Varying a minibinder against a putative pre-16S rRNA nuclease

The target was a putative pre-16S rRNA nuclease from Coxiella burnetii. Its site combined the face of a helix with neighbouring strands and loops, offering nonpolar side chains, exposed backbone and several charged groups.

Target sequence: MPNQNLIALGFDFGMKRIGVAVGQTVTHSANAIAILKAQDGVPDWEKIKMLIETWHANVLVVGIPYNMDGSEQTLTFAARKFARKLQTRFGLPVSMVDERLTTIEAKRQWYEQGLTKRPQHLDNYAAKLILEQWLQEQKNE

The binder was an 88-residue protein with three helices.

Starting sequence: SADAFADPYQFFKSIAKEYIDAGMTKEAVDYLKKAVKLLEHVFGNQEADSPDIIKLMKEQKKFLKKVKKLVKEVEKLLKKAEATGKKQ

Predicted structure:
């Protein structure tokens, strides 16, 4: 039975900001740790390298923002490009997570709490949810 | 279960313990000091433009303070180990 203790960094990609969370497959929990500035989807790659080194990350997880009907949008392509750059720059496995499940749950919680709208308030939270979804998928193997 | 065992601070504490148990206390100090430096750099230049980001920044400060305290604790262990070794 393959059972690995992996340290994962999860990413909520955005053109101006990229949310980052860290998690572990042993505990299946994730914590938001940073929000990185980005210019047209390009972060300071050295900061990502520092996060990978600090946490001894073994796997990277990127949320992919589809439209709710499953079609792609400009942000979808940019997120995939970011994921490819992660793989080429750091040589680590990169998994992609469909944000529709995490986005729906975050928006539902947001509306139920009576807070103002918009994903900006969820940037920190979204990376955690993305990574938690990936971690749950690891349980079913 | 998904208890706080896997929280970011406990991860550093666990790695430091592994180094110390292996007799590599200096390497534990070096690792933790590098982590502090890297985290200070990564946490720099964040914009405090929403309640969620402000909350994250407060958690980051608290987290970094805990890691710095851990550095001091492991440094004390290193000094103790060096003093014992030099008596030989």
């Amino acid at each position: 039975m393959p059972n690995q203790n992996l340290i994962a960094l999860g990413f909520d990609f955005g053109m101006k900001r990229i949310g980052v969370a860290v998690g572990q497959t042993v505990t299946h929990s994730a914590n938001a740790i940073a929000i990185l500035k980005a210019q047209d989807g390009v972060p300071d790659w050295e900061k990502i390298k520092m996060l990978i080194e600090t946490w001894h990350a073994n796997v990277l997880v990127v949320g992919i923002p589809y439209n709710m009907d499953g079609s792609e949008q400009t942000l979808t392509f940019a997120a995939r490009k970011f994921a490819r750059k992660l793989q080429t720059r750091f040589g680590l496995p990169v998994s992609m997570v469909d944000e529709r499940l995490t986005t729906i749950e975050a928006k539902r919680q947001w509306y139920e709490q009576g807070l103002t709208k918009r994903p900006q308030h969820l940037d920190n939270y979204a990376a955690k949810l993305i990574l938690e979804q990936w971690l749950q998928e690891q349980k079913n193997e | 279960s998904a208890d706080a065992f896997a929280d970011p601070y406990q991860f550093f504490k666990s790695i430091a313990k592994e180094y110390i148990d292996a007799g590599m206390t200096k390497e534990a100090v070096d690792y933790l000091k590098k982590a502090v430096k890297l985290l200070e750099h990564v946490f720099g230049n964040q914009e405090a433009d929403s309640p969620d980001i402000i909350k994250l920044m407060k958690e980051q400060k608290k987290f970094l303070k805990k890691v710095k305290k851990l550095v001091k604790e492991v440094e004390k262990l290193l000094k103790k180990a060096e003093a014992t070794g030099k008596k030989q």

In the starting model, the binder's first helix lay against target Trp55 and its neighbours. The second ran along the target helix carrying Lys47, Met50 and Thr54, and the third covered the target strand from Ala32 to Ile35. The loop joining the last two helices reached target Arg17, Ile35 and Lys37.

All structures and changes in binding were computed, not measured. Each round applied its edits to the running best, initially the starting design, and was judged against it.

Round 1. The edits I15V, G44K and K86G left predicted affinity about the same. Binder position 15 only grazed target His56 with either side chain, and position 86 made no lasting contact. Binder Gly44 had formed a hydrogen bond from its backbone to target Lys47, whereas Lys44 merely brushed that residue. Elsewhere, the backbone of binder Ala6 gained a bond to target Asn31, while some packing on target Met50 disappeared. Gains and losses may have cancelled, and the edits were not kept.

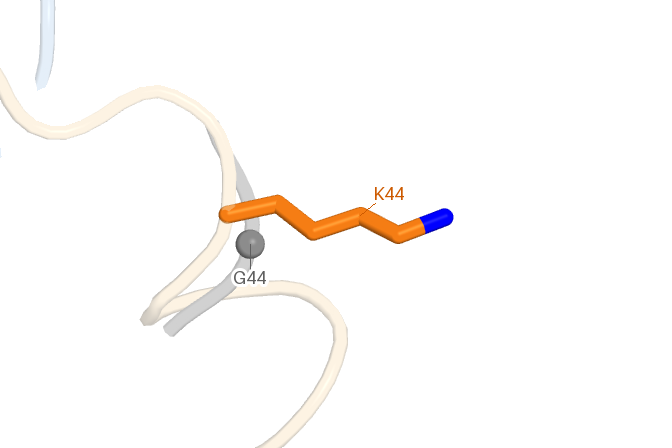
The G44K edit is shown with the old residue in gray and the new in orange; target residues, blue in close-ups, are too distant to appear here. These views use one predicted model apiece and draw its polar contacts as dashes; the description keeps to bonds found in a majority of the models.

Round 2. With V42Y and Q60L, the design was predicted to bind far worse. Binder Val42 had nestled among target Lys47, Met50 and Leu51, and binder Gln60 had hydrogen-bonded to the backbone of target Ile33. The variant could not be placed reliably, so only the old contacts offered clues. Tyrosine may have been too large for the valine's space, and leucine had no side-chain group able to replace the bond. Both edits were dropped.

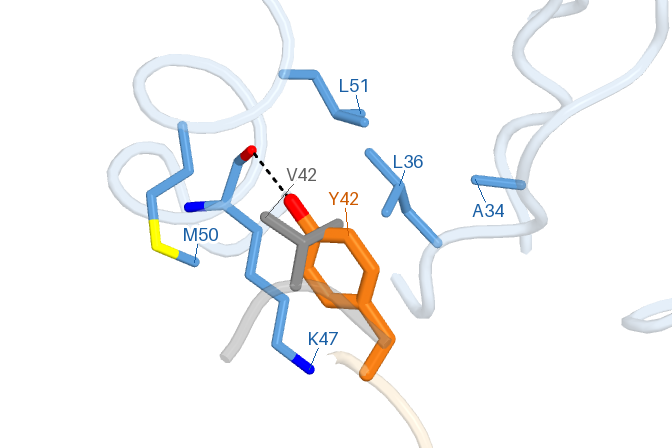
The V42Y edit is shown with target Ala34, Leu36, Lys47, Met50 and Leu51.

Round 3. Combining P8L, H41Y and L56Q had a strongly negative predicted effect, and the running best stood. Binder Pro8 had rested on target Asn31 and Trp55, binder His41 on target Lys47 and Met50, and binder Leu56 along the target strand from Ala32 to Ile35. No dependable arrangement emerged for the variant. A polar glutamine plausibly suited that nonpolar stretch poorly, although either accompanying edit could also have disturbed the fit.

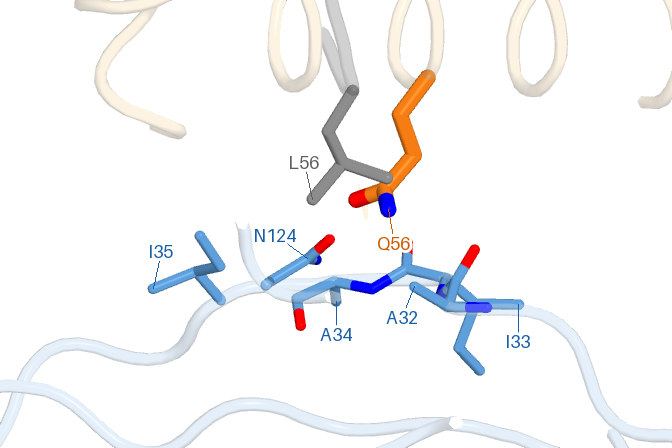
The L56Q edit appears with target Ala32, Ile33, Ala34, Ile35 and Asn124.

Round 4. After L39T and D49Q, predicted affinity was much lower, and neither edit was retained. Binder Leu39 had packed against target Thr54, while binder Asp49 had formed a salt bridge with target Arg17. The new contacts were too uncertain to read. Threonine offered less nonpolar reach than leucine, and neutral glutamine could not balance the arginine's charge, so either loss might have been responsible.

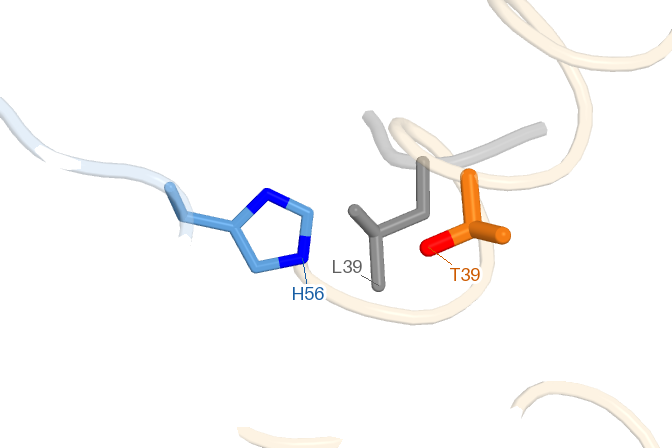
The L39T edit is shown with target His56, the old binder superimposed on the new.

Round 5. The pair D7S and Q60F was predicted to diminish binding greatly. Binder Asp7 had only skimmed target Asn31, whereas binder Gln60 had bonded to the backbone of target Ile33. The variant had no trustworthy placement and was set aside. As in round 2, a nonpolar residue had replaced the glutamine, suggesting that the exposed strand backbone needed a polar partner, though neither round tested that edit alone.

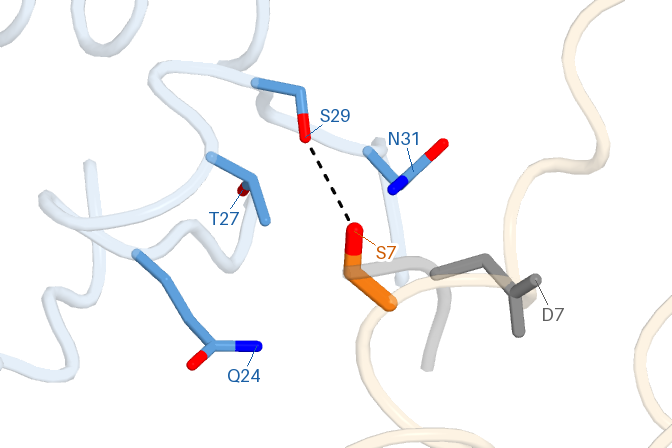
The D7S edit is drawn with target Gln24, Thr27, Ser29 and Asn31.

Round 6. With S1T, P8V and L38E, the modelled interaction got far weaker, so the starting design remained the running best. Binder Ser1 had made no steady contact, but binder Pro8 had touched target Asn31 and Trp55, and binder Leu38 had leaned on target Met50. The variant's position was unresolved. A negative charge beside methionine may have been costly, as may exchanging the compact proline ring for a branched valine.

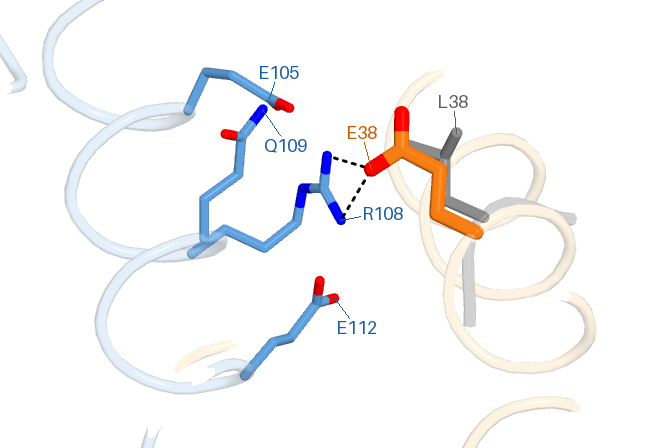
The L38E edit is shown with target Glu105, Arg108, Gln109 and Glu112, the old binder overlaid on the new.

Round 7. With F12L and N45A, the design was predicted to bind far better. Binder Phe12 had contacted target Thr54 and Trp55, and the smaller Leu12 kept the Thr54 contact. Binder Asn45 had bonded through its backbone to target Lys37, whereas Ala45 packed against target Lys47. Near the binder's N-terminus, Ala4 gained a backbone hydrogen bond to target Asn31, Phe5 met target Ile33, and Asp7 bonded to target Ser29. Binder Gly44 lost its bond to target Lys47, and binder Leu56 left target Ala32. Leucine may have let the first helix settle differently, and alanine may have steadied the end of the second, but their contributions could not be separated. Both were carried forward in the new running best.

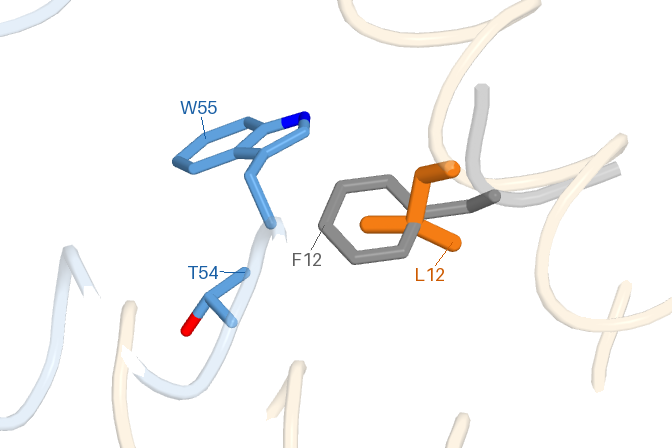
The F12L edit is shown beside target Thr54 and Trp55.

Round 8. Adding F11M and Q46Y made predicted affinity much lower. Binder Phe11 had lain against target Gln24 and Trp55, and binder Gln46 had hydrogen-bonded to the backbone of target Ile35. No convincing complex was obtained. Methionine preserved nonpolar character, while tyrosine replaced a backbone-binding amide with a bulky ring, making Q46Y the likelier cause on chemical grounds. The pair was discarded.

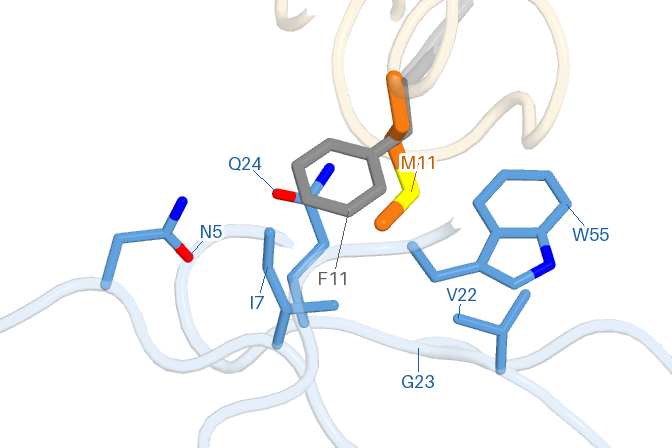
The F11M edit appears with target Asn5, Ile7, Val22, Gly23, Gln24 and Trp55.

Round 9. The predicted effect of D7G, P8Q and I15V was strongly negative, and the binder adopted a different pose. Binder Gly7 lacked the aspartate's bond to target Ser29. Binder Pro8 had fitted among target Val22, Asn31, Ile33 and Trp55; Gln8 bonded to Trp55 and the Ile33 backbone but packed only against Trp55. Binder position 15 moved from target Trp55 and His56 to His121. The new hydrogen bonds apparently did not make up for the first helix's former fit, and the running best was unchanged.

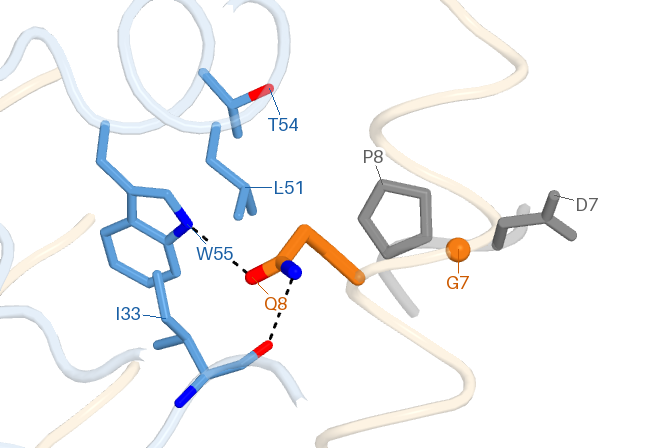
The P8Q and D7G edits are shown with target Ile33, Leu51, Thr54 and Trp55, the old binder superimposed on the new.

Round 10. Together, D7T and Q60I were predicted to diminish binding sharply, and both were dropped. Binder Asp7 had bonded to target Ser29, and binder Gln60 to the backbone of target Ile33. The variant's contacts could not be assigned with confidence. Leucine, phenylalanine and isoleucine at position 60 had now each accompanied a large predicted loss, strengthening the case for glutamine there, although threonine at position 7 may have contributed.

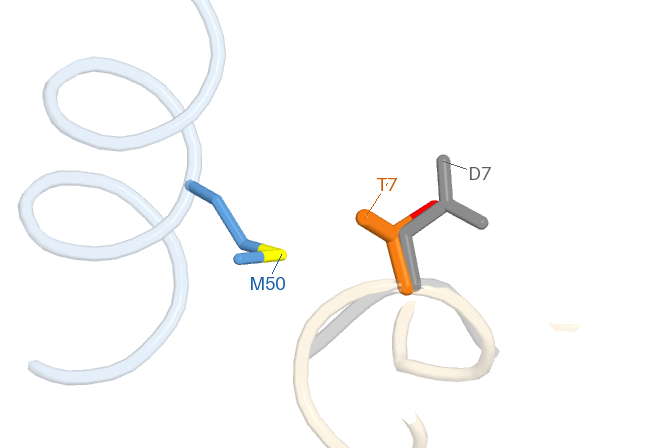
The D7T edit is drawn with target Met50, the old binder aligned to the new.

Round 11. With D7E and A45S, the modelled interaction probably got weaker. Binder Glu7 preserved the aspartate's hydrogen bond to target Ser29. Binder Ala45 had packed against target Lys47, but Ser45 only brushed Lys37 and Lys47. Also lost were the salt bridge from binder Lys34 to target Glu53 and the contacts of binder Pro8 with target Ile33 and binder His41 with target Lys47. Serine, less suited to helices than alanine, may have loosened the second helix. Neither edit was kept from this round.

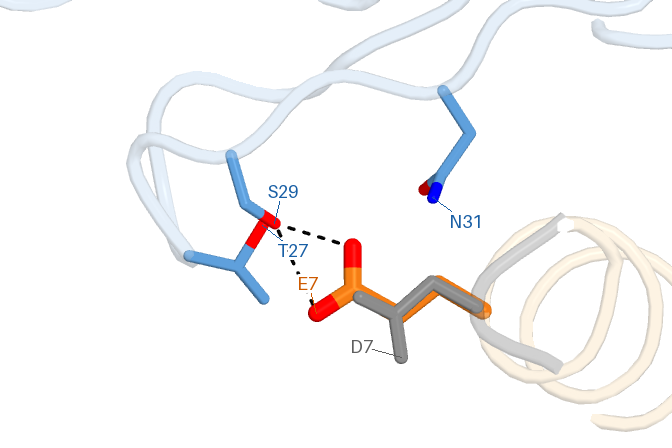
The D7E edit is shown with target Thr27, Ser29 and Asn31.

Round 12. The variant carrying A4H and I53S was predicted to bind far worse and was set aside. The backbone of binder Ala4 had bonded to target Asn31, and binder Ile53 had rested on target Ile35. No reliable binding arrangement remained. A small polar serine would be expected to give up the nonpolar contact between the isoleucines, though the histidine's bulk could also have interfered.

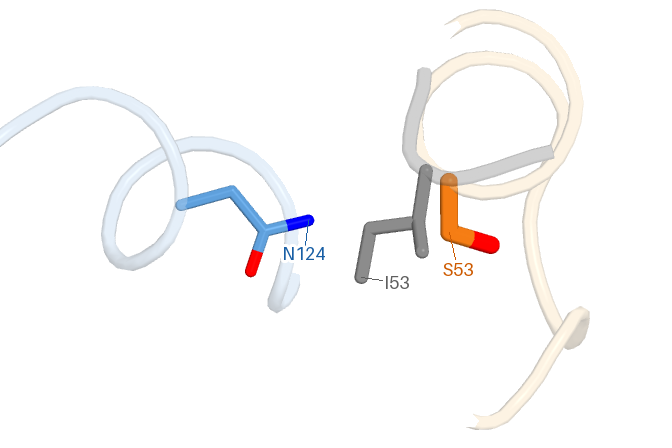
The I53S edit appears with target Asn124, the old binder overlaid on the new.

Round 13. After L12Q and Y31T, predicted affinity was lower. Binder Leu12 had packed against target Thr54, while Gln12 bonded to that residue's backbone and touched target Trp55. Binder Tyr31 had bonded to the Thr54 backbone and lain against target His56, but the shorter Thr31 held neither contact. The binder's N-terminal segment also traded its round 7 contacts for others with target Asn5, Gln24 and Val26. Glutamine seemingly could not compensate for the missing tyrosine, and the running best stood.

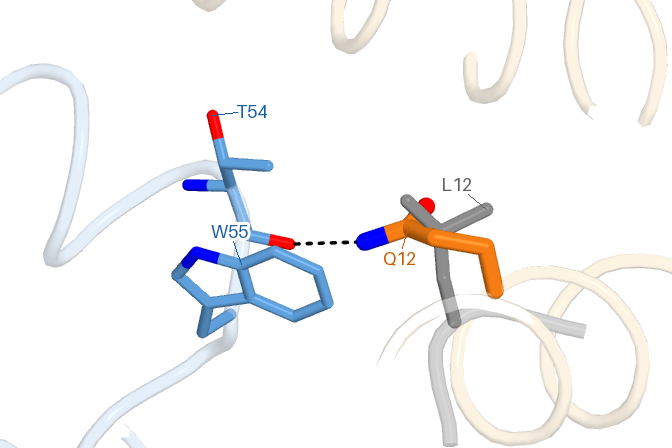
The L12Q edit is shown beside target Thr54 and Trp55.

Round 14. The pair A4P and D7E was predicted to boost binding and gave the new running best. Binder Pro4 kept the backbone bond to target Asn31, and binder Glu7 kept the bond to target Ser29. Binder Pro8 lost a backbone bond to target Trp55, and binder His41 lost contact with target Lys47, so the contacts did not explain the gain. Proline may have stiffened the N-terminal loop in a useful shape. The presence of D7E here also pointed toward A45S as the source of round 11's probable decline.

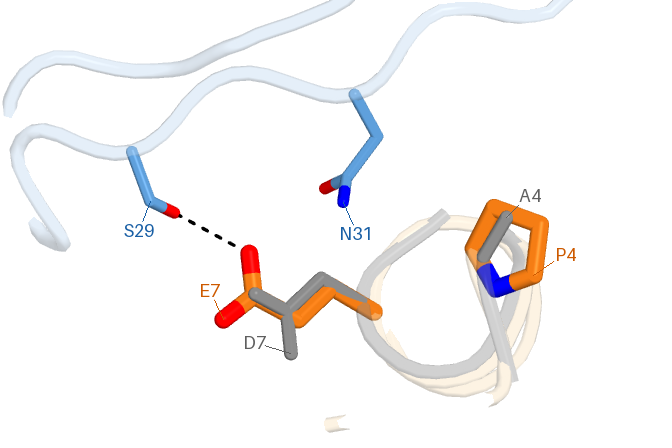
The D7E and A4P edits are drawn with target Ser29 and Asn31.

Round 15. With F11M, S14N and L38N, the modelled interaction got slightly stronger, and all three were kept. Binder Met11 retained the phenylalanine's contacts with target Ile7, Gln24 and Trp55 and added Val22, perhaps because a flexible chain followed the surface more closely. Binder position 14 had no steady contact before or after, and Asn38 leaned on target Met50 as leucine had. Binder Glu7 gained hydrogen bonds to target Gln24 and Thr27 and also packed against Thr27. No single edit could be credited, but methionine's acceptance here supported suspecting Q46Y in round 8.

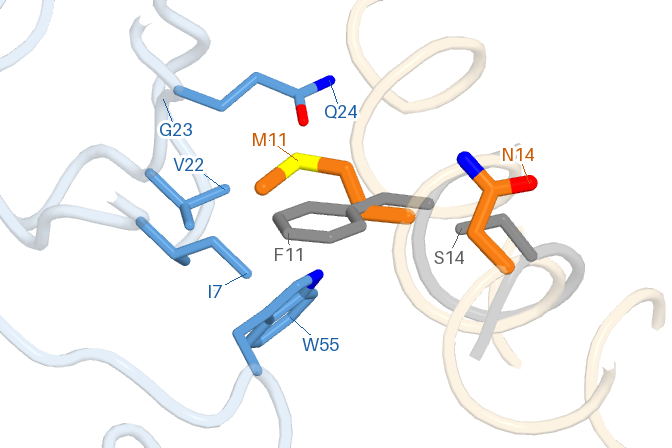
The F11M and S14N edits are shown with target Ile7, Val22, Gly23, Gln24 and Trp55.

The round 15 design was the best overall. It carried A4P, D7E, F11M, F12L, S14N, L38N and N45A, had a confidently modelled interface, and was predicted to bind far better than the start.

Final sequence: SADPFAEPYQMLKNIAKEYIDAGMTKEAVDYLKKAVKNLEHVFGAQEADSPDIIKLMKEQKKFLKKVKKLVKEVEKLLKKAEATGKKQ

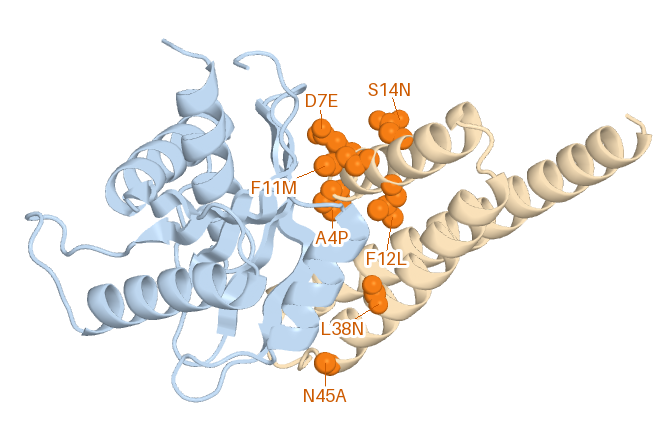
The whole final complex is shown with the target in pale blue, the binder in pale orange and side chains that differ from the start as orange spheres.

The predictions favored a binder that surrounded target Trp55 and the nearby strands with nonpolar side chains: Pro8, Met11, Leu12 and Ile15 from its first helix, joined by Leu39 and Phe63. Binder Val42 fitted against the target helix, with alanine favored nearby at position 45, while binder Phe5, Ile53 and Leu56 covered the strand around target Ile33 and Ile35. Binder position 38 accommodated either leucine or neutral asparagine beside target Met50.

They also favored polar side chains long enough to reach exposed target backbone, with binder Tyr31, Gln46 and Gln60 bonding to target Thr54, Ile35 and Ile33, respectively. An acidic residue at binder position 7 suited the target's polar patch of Gln24, Thr27 and Ser29. Binder Lys34, Glu47 and Asp49 supplied opposite charges for target Glu53, Lys37 and Arg17.

Because edits always came in groups, the changes to avoid remained inferences. The predictions disfavored binders that made position 60 nonpolar, replaced Pro8, put tyrosine at 42 or 46, shortened Tyr31, charged position 38, neutralized Asp49, or placed polar residues at 39, 53 or 56.